# Side-chain substitutions in a nanobody directed at RutR

A protein surface that mixes hydrocarbon with charge poses two problems at once. A binder must cover the nonpolar side chains closely enough to exclude water, yet compensate any polar group that it buries along the way. The site considered here, on the HTH-type transcriptional regulator RutR, is such a surface: mostly helical, with leucines and valines among acidic and basic residues.

Target sequence: MFSRSKDAPVKKEPAAPAKARRTPSAATLKRRHRLVESKRTVILDAALQLFSRFGVHGTSLDQVASLADVSKTNLLYYFSTKDELYLSVLRQLLEVWLRPLRGFSAEQDPLQAIGDYIRIKLELSRDHPAESRLFCLEIVQGAPLLLKELQEPLRDLVESKVQVIQAWIDSGQLAAIEPHHLIFSLWATTQHYADFASQVAAVTGKGLSDPVFFQEVLENVRGLILNGLRPRPAA

Starting nanobody sequence: QVQLVESGGGLVQAGGSLRLSCAASGSDLRFYSTGWYRQAPGKQRELVAAIYIFGGTDYADSVKGRFTLSRDNAKNTVYLQMNSLKPEDTAVYYCNVGKVDDYWGQGTQVTVSS

All structures and effects described here are computed, and real binding may differ. Residues are numbered sequentially along each chain, without an antibody numbering scheme. Each variant is compared with the baseline, the best design up to that point. The first baseline is the starting nanobody, which has no reliable placement on the target.

## Y52→H + G55→H

With Y52→H + G55→H in CDR2, the nanobody is predicted to associate less readily than the baseline. One histidine replaces a larger aromatic ring and the other a flexible glycine. Neither design docks convincingly, so contacts cannot apportion the loss.

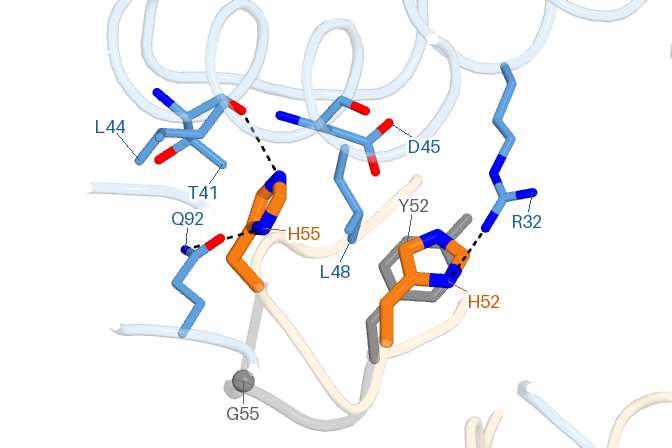
Y52→H + G55→H near target T41, L44, D45 and L48, with the old binder laid onto the new pose (old side chains gray, new ones orange, target residues blue). Dashes in these pictures mark polar contacts in a single prediction; a bond that most other predictions lack is treated as absent in the text.

## T57→I

T57→I leaves predicted binding essentially unchanged. This CDR2 substitution keeps a β-branched side chain while removing its hydroxyl. The placement remains uncertain, and threonine stays.

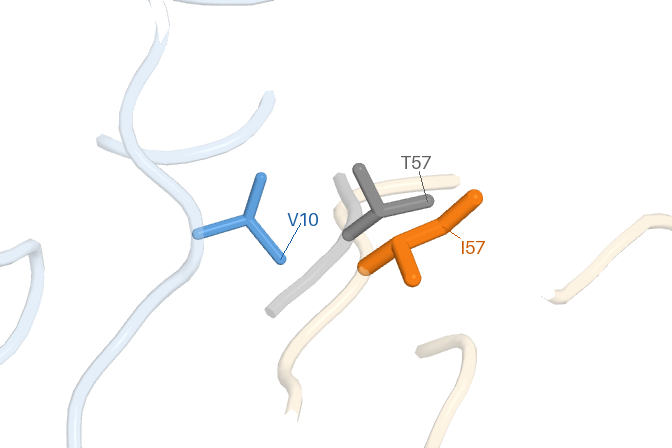
T57→I beside target V10.

## G56→A

When G56→A is present, the binder's hold is expected to loosen. The added methyl group may restrict the CDR2 backbone, although there is no dependable complex in which to check this.

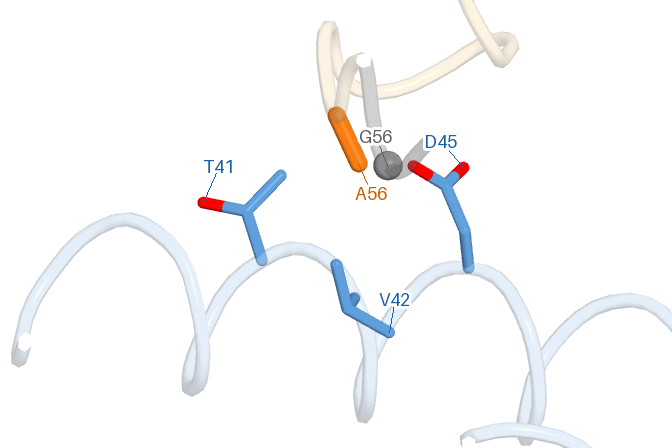
G56→A with target T41, V42 and D45.

## T57→S

The T57→S variant associates less readily in the model. Serine retains the hydroxyl but loses the branch. Since isoleucine is tolerated, branching may matter more here than polarity, but the binding mode is still unresolved.

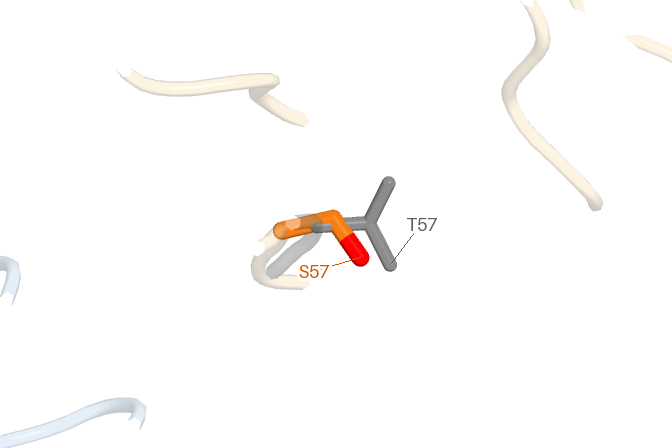
T57→S with the old binder laid onto the new pose and no target residue close enough to draw.

## F31→Y + F54→L

F31→Y + F54→L weakens predicted binding. A CDR1 ring gains a hydroxyl while a CDR2 ring gives way to an aliphatic chain. Without a settled pose, this variant cannot separate their effects.

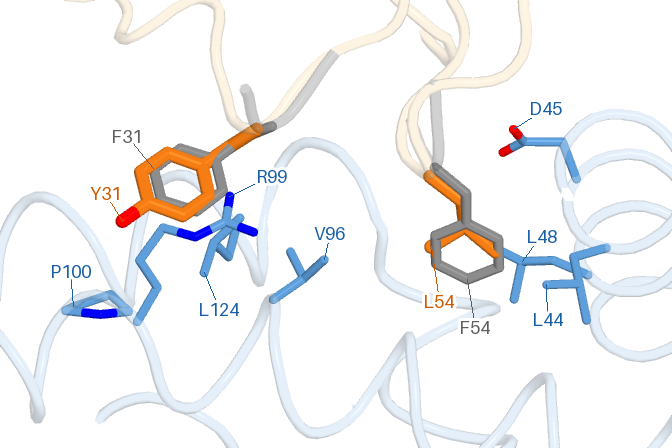
F31→Y + F54→L among target L44, D45, L48, V96, R99, P100 and L124.

## R30→K + I53→L

With R30→K + I53→L in place, the modelled hold loosens. Both are conservative, preserving a positive charge in CDR1 and a hydrocarbon in CDR2. No trustworthy contacts explain the decline, and the starting sequence remains the baseline.

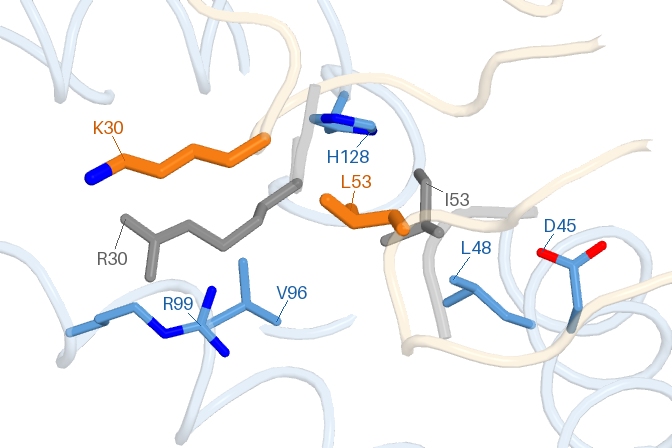
R30→K + I53→L near target D45, L48, V96, R99 and H128.

## D58→T

The D58→T variant is predicted to associate more readily and becomes the baseline. A credible pose now emerges, although the new CDR2 threonine makes no persistent contact with the target. The benefit is presumably indirect: removing a carboxylate may ease the loop's approach to acidic target D45, which accepts backbone hydrogen bonds from binder residues including F54 and G56.

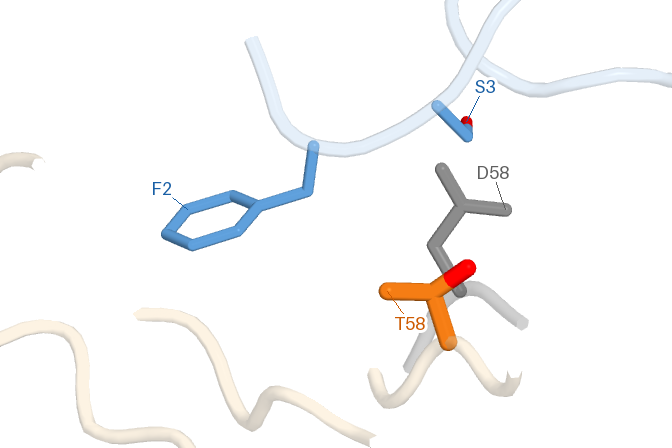
D58→T with target F2 and S3.

## G56→R + T57→F

G56→R + T57→F greatly weakens predicted binding, and the pose is no longer reliable. In the baseline, the backbone of binder G56 bonds to target D45, while binder T57 only grazes target S38 and V42. Two bulky side chains could crowd this close approach. That would agree with the earlier G56→A result, although either substitution might be responsible.

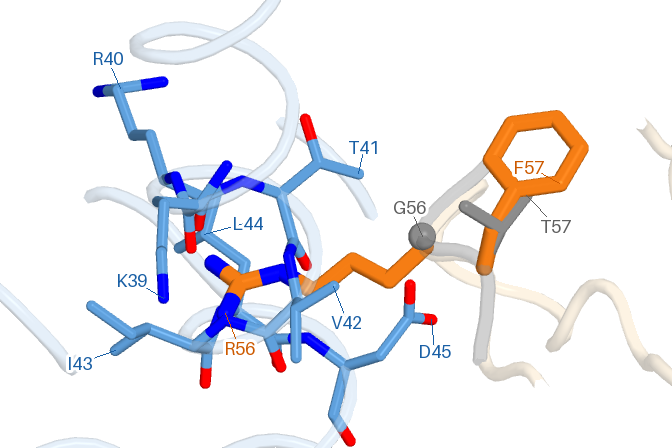
G56→R + T57→F laid onto the earlier design's pose, beside target residues K39 to D45.

## F54→L

With F54→L alone, the hold is expected to loosen sharply, leaving no well-defined complex. Binder F54 nestles against target L44, D45, L48, V89, Q92, L93 and V96, a largely nonpolar pocket between helices. Leucine is also hydrophobic, but probably lacks the reach and flat face needed to fill it.

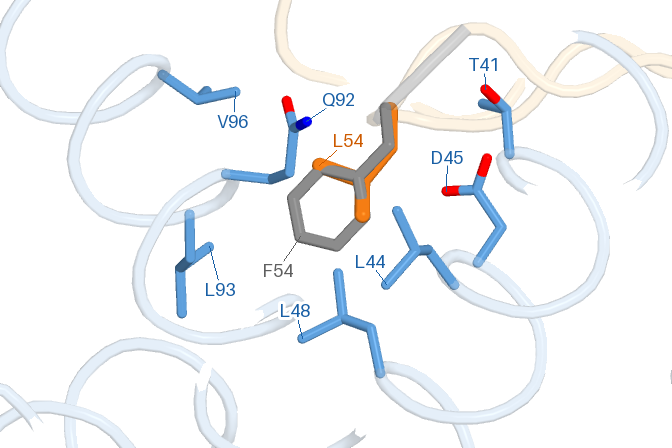
F54→L among target T41, L44, D45, L48, Q92, L93 and V96.

## F54→Y

The F54→Y variant associates far less readily in the model and also lacks a dependable placement. Tyrosine preserves the ring but adds a hydroxyl, which the same pocket may have neither the room nor the polar partner to accommodate. Aromaticity alone is evidently insufficient.

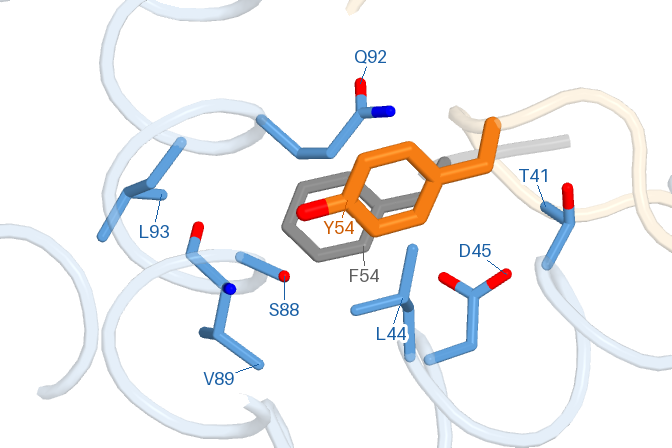
F54→Y laid onto the earlier design's pose, with target T41, L44, D45, V89, Q92 and L93.

## T57→S on the T58 background

T57→S greatly weakens the predicted binding of this baseline, and the docking becomes uncertain. The threonine's faint contacts with target S38 and V42 hardly explain so large an effect. Its branch may instead help to shape CDR2.

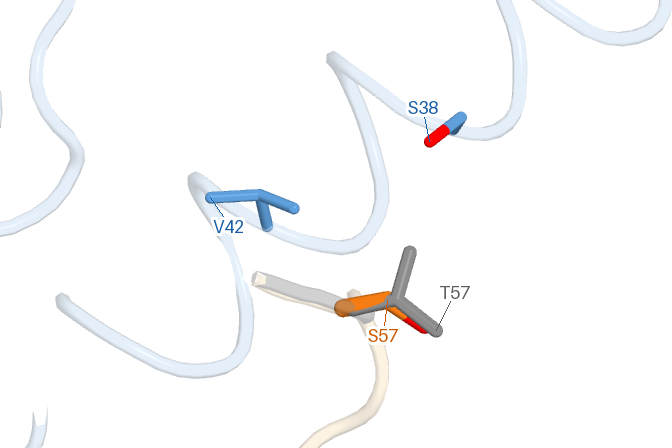
T57→S laid onto the earlier design's pose, near target S38 and V42.

## F31→I

When F31→I is present, the computed hold loosens severely and no convincing pose survives. Binder F31 lies against a second patch, formed by target V96, R99, P100 and L124, and its backbone bonds to target H128. The smaller, branched isoleucine probably cannot cover the surface that the ring spans.

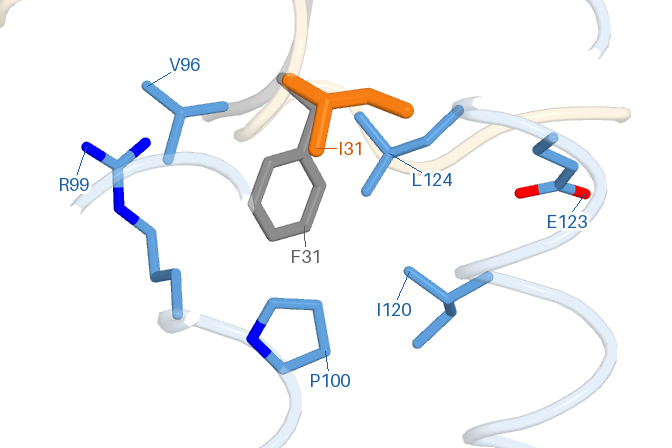
F31→I with target V96, R99, P100, I120, E123 and L124.

## R30→E

The R30→E variant is predicted to associate more readily and becomes the baseline. Binder R30 rests against target R99 and hydrogen-bonds to it through the backbone, bringing two positive residues together. Glutamate forms a salt bridge with R99 instead, a plausible source of the gain. The pose also shifts, and the backbone of binder G55 acquires a hydrogen bond to target D45.

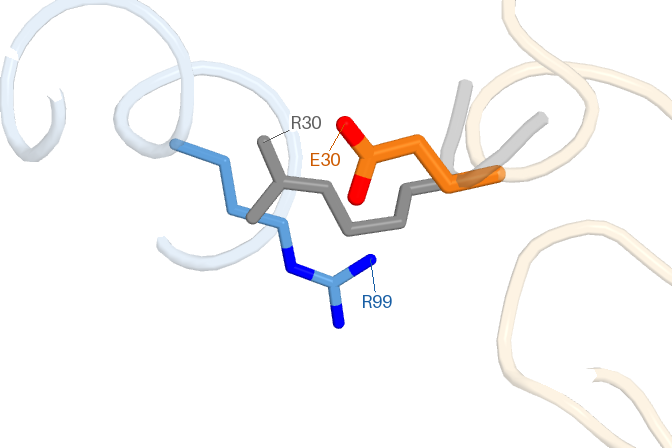
R30→E beside target R99.

## T58→F + G98→R

T58→F + G98→R leaves modelled binding about the same and is not retained. Binder T58 now just brushes target V42, whereas phenylalanine finds no lasting partner. Position 98 in CDR3 has no stable target contact as either glycine or arginine, so the added bulk and charge appear to go unused.

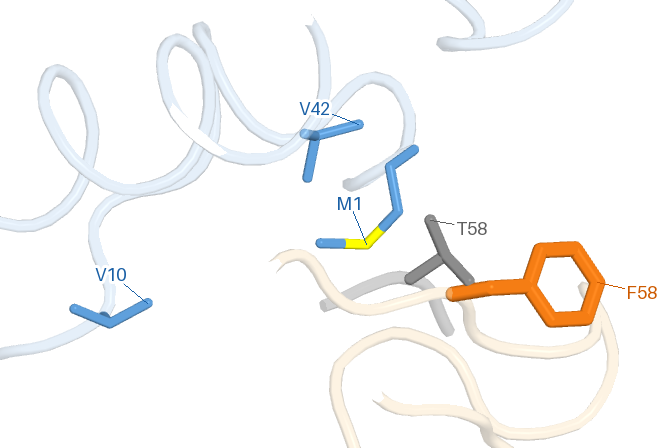
T58→F with target M1, V10 and V42.

## I53→L + T57→I

With I53→L + T57→I in place, the hold is expected to tighten, and both are carried forward. Binder L53 keeps the backbone bond to target D45 and the contact with target H128, and extends its packing to target L48 and V96. Binder I57 remains peripheral, skimming target P9 as well as V42.

The gain comes despite the loss of binder E30's salt bridge and of binder Y32's packing against target H128. Better nonpolar coverage by leucine is a plausible cause, but I53→L is never tested alone, and it accompanies a decline when paired with R30→K in the starting sequence.

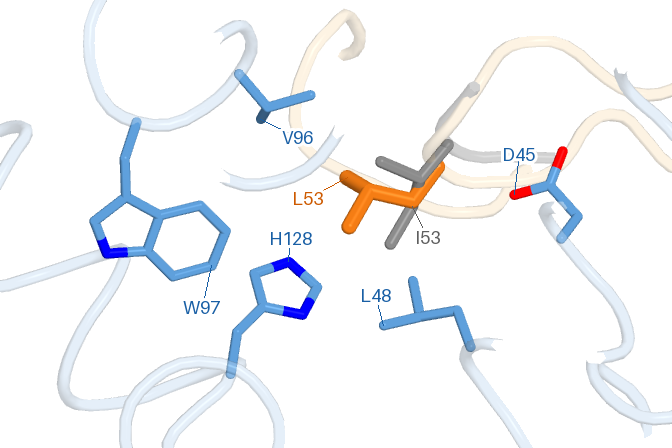
I53→L with target D45, L48, V96, W97 and H128.

## F54→W

The F54→W variant is predicted to associate less readily. Tryptophan touches target T41, L44 and Q92 but gives up phenylalanine's contacts with D45, L48, V89, L93 and V96, suggesting that it is too large to seat fully.

As the pose shifts, binder F31 leaves target V96, and binder L53 loses target L48 and its bond to D45. New contacts, from binder Y52, L53 and K64 to target T41, R99 and L35 respectively, apparently do not compensate.

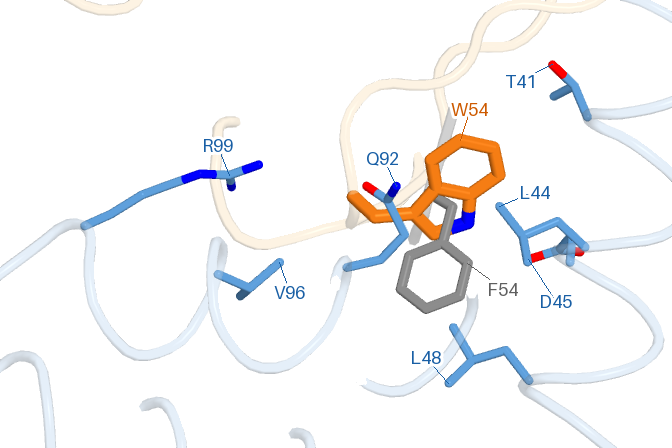
F54→W with target T41, L44, D45, L48, Q92, V96 and R99.

## Y32→H

Y32→H leaves predicted binding roughly unchanged, and tyrosine is kept. Both CDR1 rings pack against target D127 and hydrogen-bond to it. A shift in pose restores the salt bridge between binder E30 and target R99 but brings binder D28 close to the like-charged target E123, and these effects may offset each other.

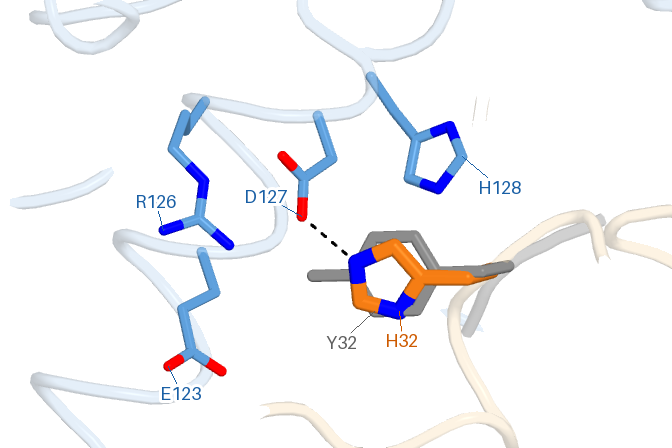
Y32→H with target E123, R126, D127 and H128.

## The resulting design

The best design carries R30→E + I53→L + T57→I + D58→T. It is predicted to bind far better than the starting nanobody, although its interface is modelled with only moderate confidence.

Final nanobody sequence: QVQLVESGGGLVQAGGSLRLSCAASGSDLEFYSTGWYRQAPGKQRELVAAIYLFGGITYADSVKGRFTLSRDNAKNTVYLQMNSLKPEDTAVYYCNVGKVDDYWGQGTQVTVSS

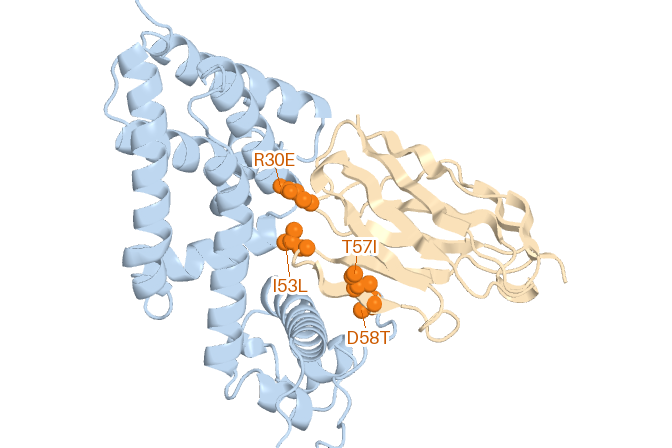
The final complex, with the target pale blue, the binder pale orange and side chains that differ from the start shown as orange spheres.

## What RutR asks of a binder

The predictions favor two phenylalanine anchors. Binder F54 fills the pocket lined by target L44, L48, V89, L93 and V96, while binder F31 covers target V96, R99, P100, I120 and L124. Between them, leucine at binder position 53 adds nonpolar contact. Target D45 is met by backbone hydrogen bonds from binder residues 53 to 56, where the models favor retaining the glycines.

At the rim, target D127 accepts tyrosine or histidine at binder position 32 and forms a salt bridge with binder K99, although that lysine also lies near the positive target R126. Binder framework Y37 and CDR3 N96 pack against target F2, contacts that remain untested. Glutamate is preferred to arginine at binder position 30, even though its salt bridge is absent from the final model, and a β-branched residue suits position 57.

The predictions argue against leucine, tyrosine or tryptophan at binder position 54, isoleucine at 31, added bulk at 56, serine at 57 and aspartate at 58.